A binder for this site on TrmB, a sugar-specific transcriptional regulator from Nitrososphaerota, had to meet two kinds of chemistry. Alanines and methionines offered a largely nonpolar surface, while nearby acidic and basic side chains were costly to pull out of water without polar partners.

Target sequence: MEKSLLIQYLGDTPKLRIIDFFLENRSDYSKKEIIENTGISKTTFYKVWDDLVQFGIVKETRKYGMAQLYTLDESNPVIKKFMALDAELAKQAMKKATNKLAVAS

Starting nanobody: AVQLQASGGGFVQPGGSLRLSCAASGFTSTRIYMVWFRQAPGKEREFVSEIYVNTGYTYYADSVKGRFTISRDNSKNTVYLQMNSLRAEDTATYYCAKVPVDWDDGDAYEYWGQGTQVTVSS

Co-folded model of the target and the binder:
Amino acid sequence: MEKSLLIQYLGDTPKLRIIDFFLENRSDYSKKEIIENTGISKTTFYKVWDDLVQFGIVKETRKYGMAQLYTLDESNPVIKKFMALDAELAKQAMKKATNKLAVAS
Amino acid sequence: AVQLQASGGGFVQPGGSLRLSCAASGFTSTRIYMVWFRQAPGKEREFVSEIYVNTGYTYYADSVKGRFTISRDNSKNTVYLQMNSLRAEDTATYYCAKVPVDWDDGDAYEYWGQGTQVTVSS
Repeated sequence: MEKSLLIQYLGDTPKLRIIDFFLENRSDYSKKEIIENTGISKTTFYKVWDDLVQFGIVKETRKYGMAQLYTLDESNPVIKKFMALDAELAKQAMKKATNKLAVAS
Repeated sequence: AVQLQASGGGFVQPGGSLRLSCAASGFTSTRIYMVWFRQAPGKEREFVSEIYVNTGYTYYADSVKGRFTISRDNSKNTVYLQMNSLRAEDTATYYCAKVPVDWDDGDAYEYWGQGTQVTVSS
């Protein structure tokens, strides 16, 4: 299973795994879907979920059937900094690859 | 396999405009950079512009800032380069590339599609 650069750099923690999931999957999801896709146990998920809500990391979007859907709150400066860090990590990896491919094509 | 196809080049007068397209296939994640490079005969390859497909963050070479705009359409897996106010020195073959972002792959390869020729001449 390939880990994102963000997870590789900062470590694989439940909170970061949830943030990373939303960066990879730019939509909204139910709690069940988040748990299923992150592989976080229900017990661990609910321990960290209240913190994510309290600090405005995630927000409610809409209801689909009986399920409440959630996404990252992209208006939150903390989330903007995560997005910028993700892009910067990708950019620095690009510079390494470009140096190795100087004679390509 | 990853495939990139640049298109949209042509002949244009100074001051004119062209829009280049880079269609990509084989990608499953938007956490990648797509890059435009150009090369004129007898010159080294020159970075033109890049976009982080996931967020839309862009960067431009100083020589093209204010004249060129990179954009994306993730529903079509396509990146565009809108070139305005073209000058003779913009004449080159333009290439698009995807650059790997996996830190664990020390042998990552940059993928180059076929180039598209842009010729700016009066």

All structures and binding effects here came from computation, not measurement. Residues were numbered sequentially along each chain, not by an antibody scheme. At the start, the binder's CDR1 loop reached the target's acidic D20, E24 and D86, CDR2 lay along the helix from M83 to K91, and CDR3 met the target around L5 and M94. Each mutant was made from the incumbent, the best design so far, and compared with it.

The first mutant was Y52->W/D104->G. In CDR2, Y52 had hydrogen-bonded to target D86 and rested against D86, A87 and A90; in CDR3, D104 had grazed target Q8. The mutant complex was predicted to hold together more tightly, and both mutations were carried forward. W52 kept the packing without the hydrogen bond, and G104 made no steady contact. A broader ring may have covered the small alanines better, though neither mutation was tested alone.

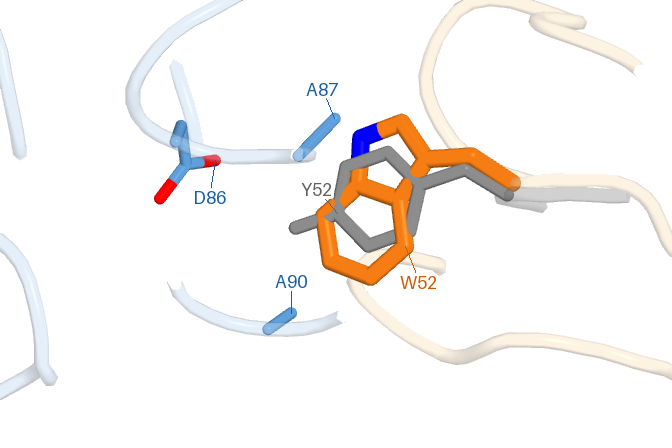
Y52->W beside target D86, A87 and A90, with the old side chain gray, the new one orange and target residues blue. Only one of the repeated predictions is pictured each time, with dashes for its possible hydrogen bonds; some don't hold up in repeat predictions, and the text doesn't count them.

Y59->D/V99->L changed a CDR2 tyrosine that brushed target K91 and a CDR3 valine lying against target M94 and A97. This binder was a far weaker predicted hit than the incumbent. No reliable pose emerged, so contacts could not show whether the added charge or leucine's different shape was responsible.

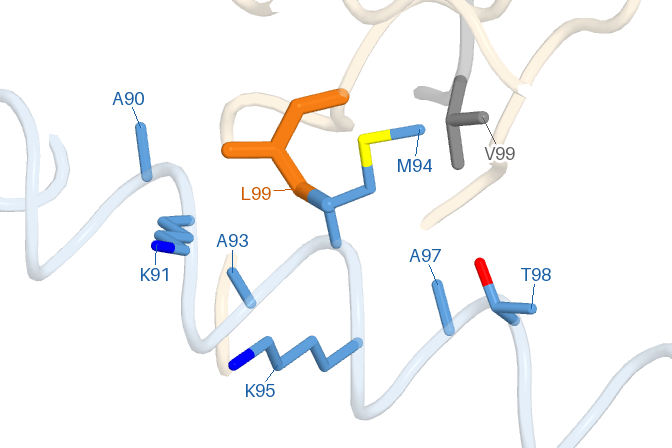
V99->L near target M94, K95 and A97.

Next came N54->S/W103->I. In CDR2, N54 had hydrogen-bonded to target R26 and the backbone of L23; in CDR3, W103 had leaned on target L5. With these mutations, modelled binding was far looser, and the binder could not be placed with confidence. Serine may have been too short to replace asparagine's polar links, although a large ring was also lost.

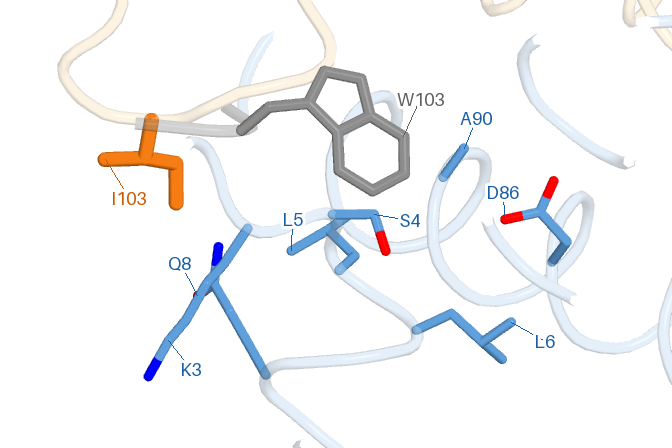
W103->I, laid onto the incumbent's pose, near target L5 and Q8.

In Y57->A/D102->Y, the old CDR2 tyrosine had covered target A84 and A87, while the CDR3 aspartate had scarcely reached target L5. The complex was predicted to be less tight than the incumbent's. The pose shifted, A57 had no stable partner, and Y102 settled against target E2. That new contact probably did not repay uncovering the helix.

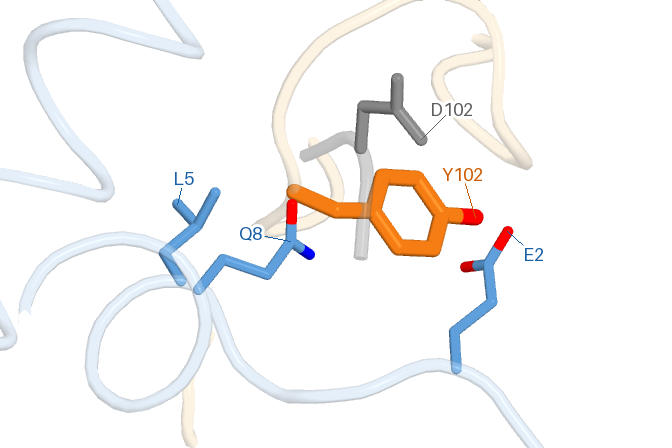
D102->Y with target E2, L5 and Q8.

R31->K/W103->F altered the CDR1 arginine that formed salt bridges with target D20, E24 and D86, along with the tryptophan on target L5. The result was a much weaker computed hit, with no dependable pose. Lysine kept the charge but lacked arginine's broad, flat set of hydrogen-bond donors, which plausibly mattered among clustered carboxylates.

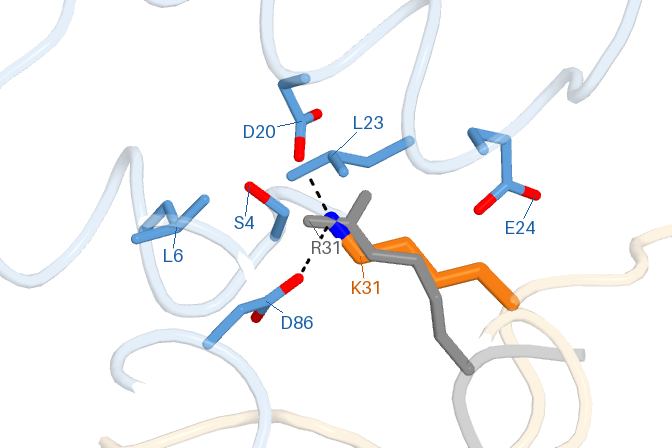
R31->K among target D20, E24 and D86.

W52->Y/E110->D restored tyrosine over target D86, A87 and A90 and shortened a CDR3 glutamate that touched target L101. This mutant was expected to bind far more loosely. Y52 regained its hydrogen bond to target D86, but D110 had no steady contact and Y57 left target A84. New contacts from binder R45, E50 and W103 did not compensate, suggesting that extra hydrogen bonds were no substitute for fit.

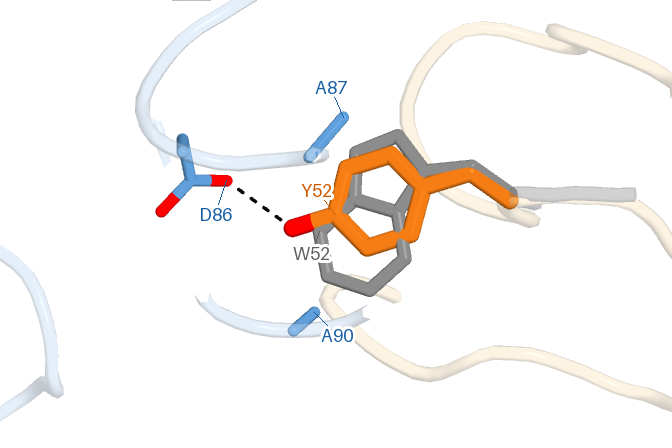
W52->Y against target D86, A87 and A90.

Y59->L/P100->G replaced residues that only skimmed target K91 and A97, respectively. The modelled complex was far less tight than the incumbent's. L59 still skimmed K91 and G100 made no lasting contact, so the contacts explained little. Exchanging rigid proline for flexible glycine may have made CDR3 costlier to order.

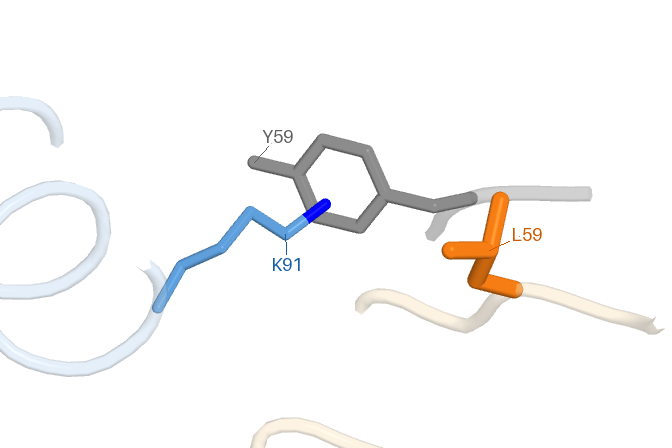
Y59->L next to target K91.

W52->Y/W103->L exchanged the tryptophans lying on the target's D86 to A90 stretch and on its L5. This binder was a weaker predicted hit. Y52 again hydrogen-bonded to target D86, while L103 found no steady partner. Smaller side chains may have buried less surface at either position.

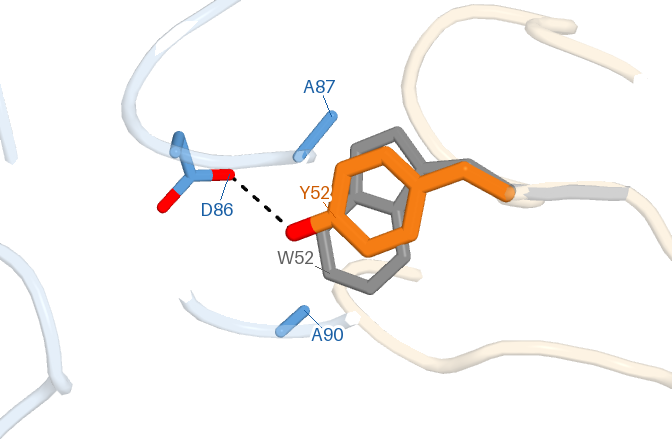
W52->Y with target D86, A87 and A90.

V35->N/W103->I changed a CDR1 valine at the fringe of target M94 and the tryptophan on target L5. Predicted binding was about the same, and the incumbent stayed. Neither new residue held a contact, and binder V101 lost target A90. The ring at 103 thus seemed dispensable in this design, pointing to N54->S as the likelier cause of the earlier N54->S/W103->I loss.

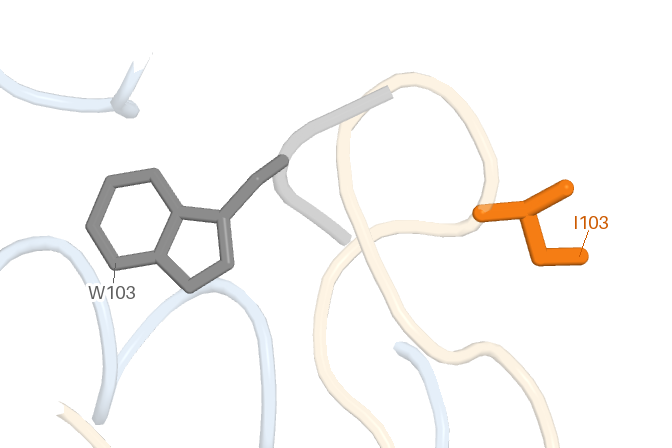
W103->I, with the old binder laid onto the new pose and no target residue close enough to draw.

N54->S/T55->A trimmed the asparagine bonded to target L23 and R26 and its CDR2 neighbor, which sat against target M83. The complex was computed to be far weaker and had no well-defined pose. A second large loss involving serine supported a role for the asparagine amide, though T55->A could have contributed.

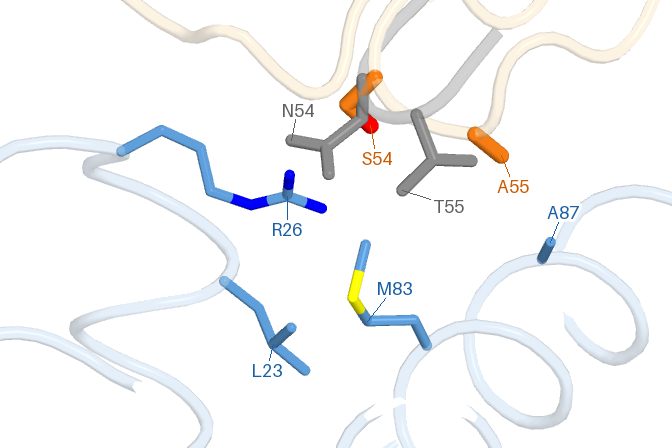
N54->S/T55->A near target L23, R26 and M83.

Y57->K/D102->E replaced the ring over target A84 and A87 and lengthened the aspartate that grazed target L5. It gave a weaker modelled hit than the incumbent. K57 made no steady contact, E102 pressed against target E2, and binder V101 lost target A90. Lost packing and repulsion between the glutamates were both plausible costs.

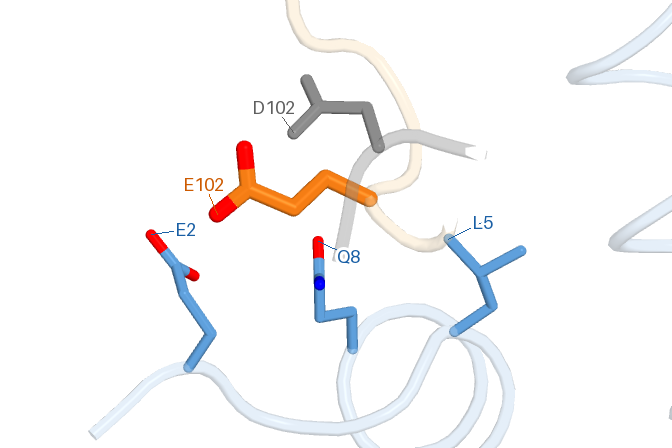
D102->E beside target E2, L5 and Q8.

V99->I/V101->I enlarged two CDR3 valines, the first against target M94 and A97, the second against target A90. The binder was predicted to grip more tightly and became the incumbent. I99 added target K95 to its contacts, and I101 added target A93. Binder P100 and D102 gained main-chain hydrogen bonds with target K95 and A93, respectively, although E110 left target L101. Slightly more bulk with the same beta branching probably seated the loop better.

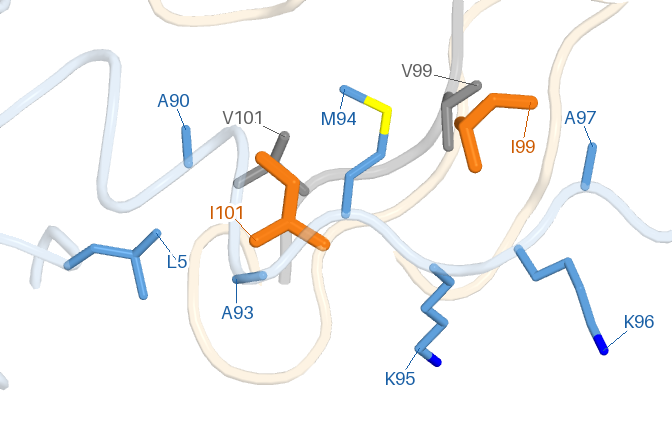
V99->I/V101->I along target A90, A93, M94, K95 and A97.

In R31->K/Y57->V, the arginine had bridged the target's acidic cluster, while the tyrosine had covered target M83, A84 and A87 and hydrogen-bonded to the A84 backbone. The predicted complex was far looser than the new incumbent's, and its arrangement was uncertain. Lysine probably served the acids poorly, and valine lacked tyrosine's reach and hydroxyl.

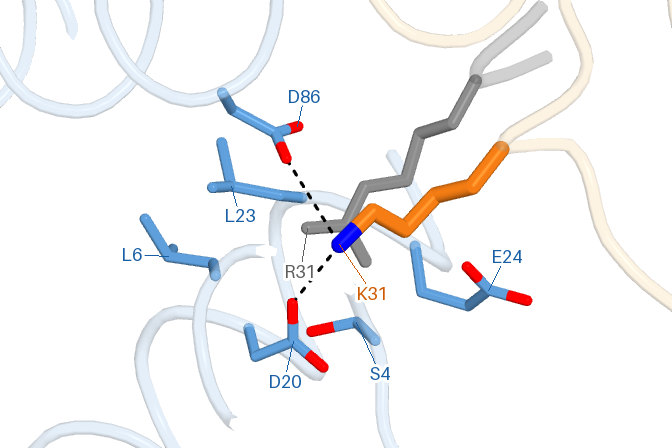
R31->K facing target D20, E24 and D86.

R31->K/D102->L changed the same arginine together with D102, which now touched target K95 and bonded through its backbone to target A93. This was a far weaker computed hit, without a trustworthy pose. Every mutant containing K31 had fared this way, implicating the loss of arginine without isolating it.

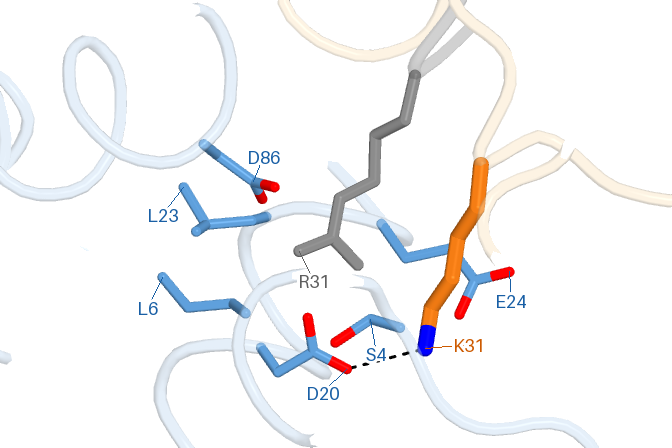
R31->K near target D20, L23, E24 and D86.

S29->R/G104->R replaced a CDR1 serine hydrogen-bonded to target E24 and a glycine just within reach of target Q8. Binding was predicted to be much looser, and no clear pose was found. Although positive charge might have seemed suited to the nearby acids, either arginine may have been too bulky.

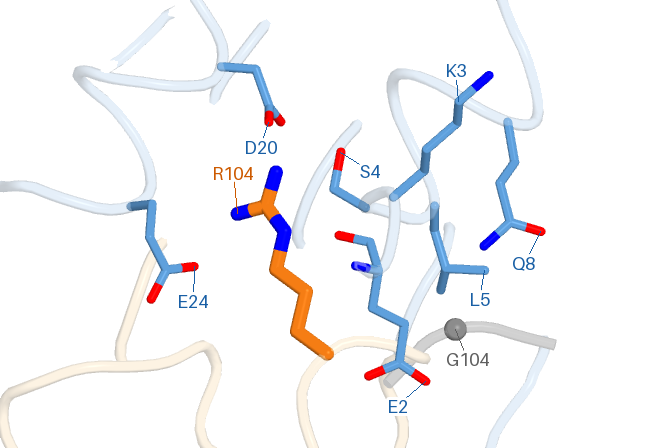
G104->R, laid onto the incumbent's pose, near target E2, L5 and Q8.

T55->K/Y59->F altered CDR2 residues resting on target M83 and K91, respectively. The complex was modelled as far less tight, with no reliable geometry. A long, charged lysine may have fitted badly against methionine, but the missing tyrosine hydroxyl could also have mattered.

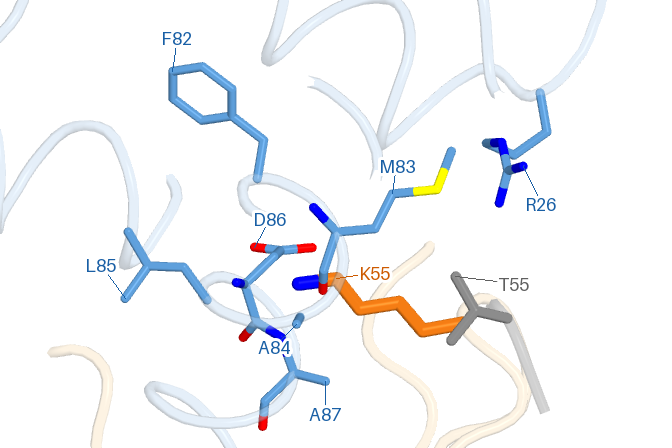
T55->K, laid onto the incumbent's pose, near target R26, M83 and A87.

N54->E/D102->Q changed the asparagine linked to target L23 and R26 and the aspartate beside target A93 and K95. This binder was a far weaker predicted hit and could not be positioned confidently. Glutamate might have attracted R26, but its longer side chain could not donate a hydrogen bond, perhaps leaving the L23 backbone unsatisfied.

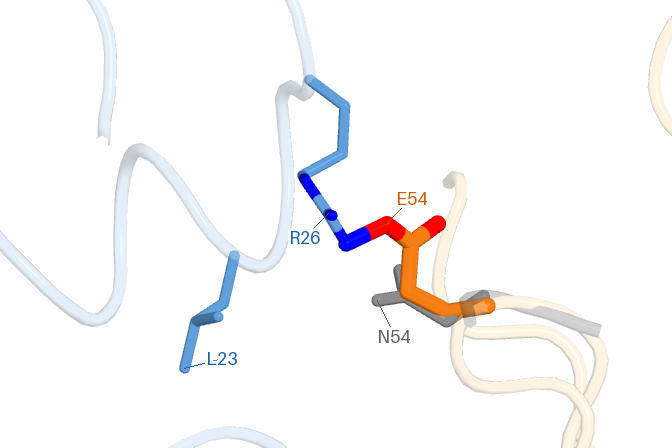
N54->E with target L23 and R26.

In D102->P/W103->G, the aspartate had made a main-chain bond to target A93, while the tryptophan now lay against target L5, Q8 and Y9, its backbone bonded to Q8. Computed binding was far looser, with no settled pose. Proline removed a backbone NH and glycine removed the ring, and either could have unseated CDR3.

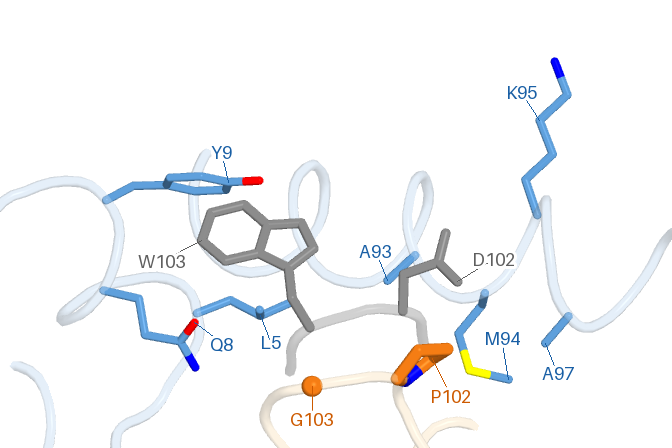
D102->P/W103->G near target L5, Q8, Y9, A93 and K95.

The best design overall carried Y52->W/V99->I/V101->I/D104->G and was predicted to bind far better than the start.

Final sequence: AVQLQASGGGFVQPGGSLRLSCAASGFTSTRIYMVWFRQAPGKEREFVSEIWVNTGYTYYADSVKGRFTISRDNSKNTVYLQMNSLRAEDTATYYCAKIPIDWGDGDAYEYWGQGTQVTVSS

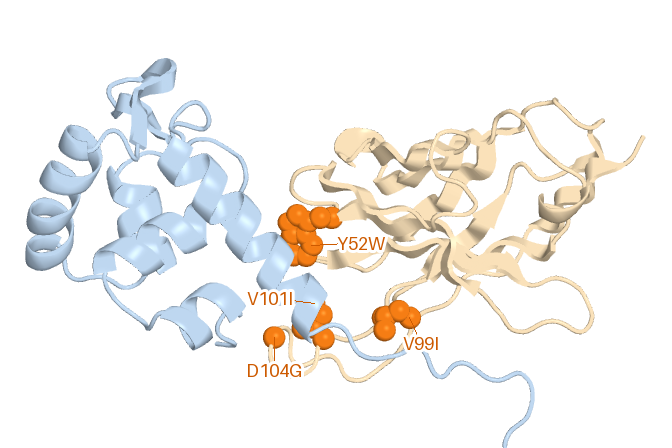
The whole final complex, with the target pale blue, the binder pale orange and side chains that differ from the start as orange spheres.

Taken together, the predictions favored precise polar anchors beside close nonpolar packing, although paired mutations left each position's share an inference. The polar anchors were arginine at binder position 31 for target D20, E24 and D86, and asparagine at 54 for target L23 and R26, with small S29 and T55 alongside. Binder Y33 on the helix and E50, salt-bridged to target K91, also belonged to the interface but were never varied.

Over the target's alanine-rich helix, the models preferred broad aromatics, tryptophan at 52 and tyrosine at 57, with Y59 retained by target K91. Along target A90 to A97, they preferred isoleucines at 99 and 101 flanking P100, and a backbone at 102 able to hydrogen-bond. W103 appeared replaceable before the isoleucines arrived but made wider contacts afterward, as did E110. The predictions argued against bulky charged residues at 29, 55 or 104, a longer acid near target E2, and changing CDR3's flexibility at 100 or 102. Even conservative-looking swaps, R31->K, V99->L and E110->D, appeared only in mutants with large predicted losses.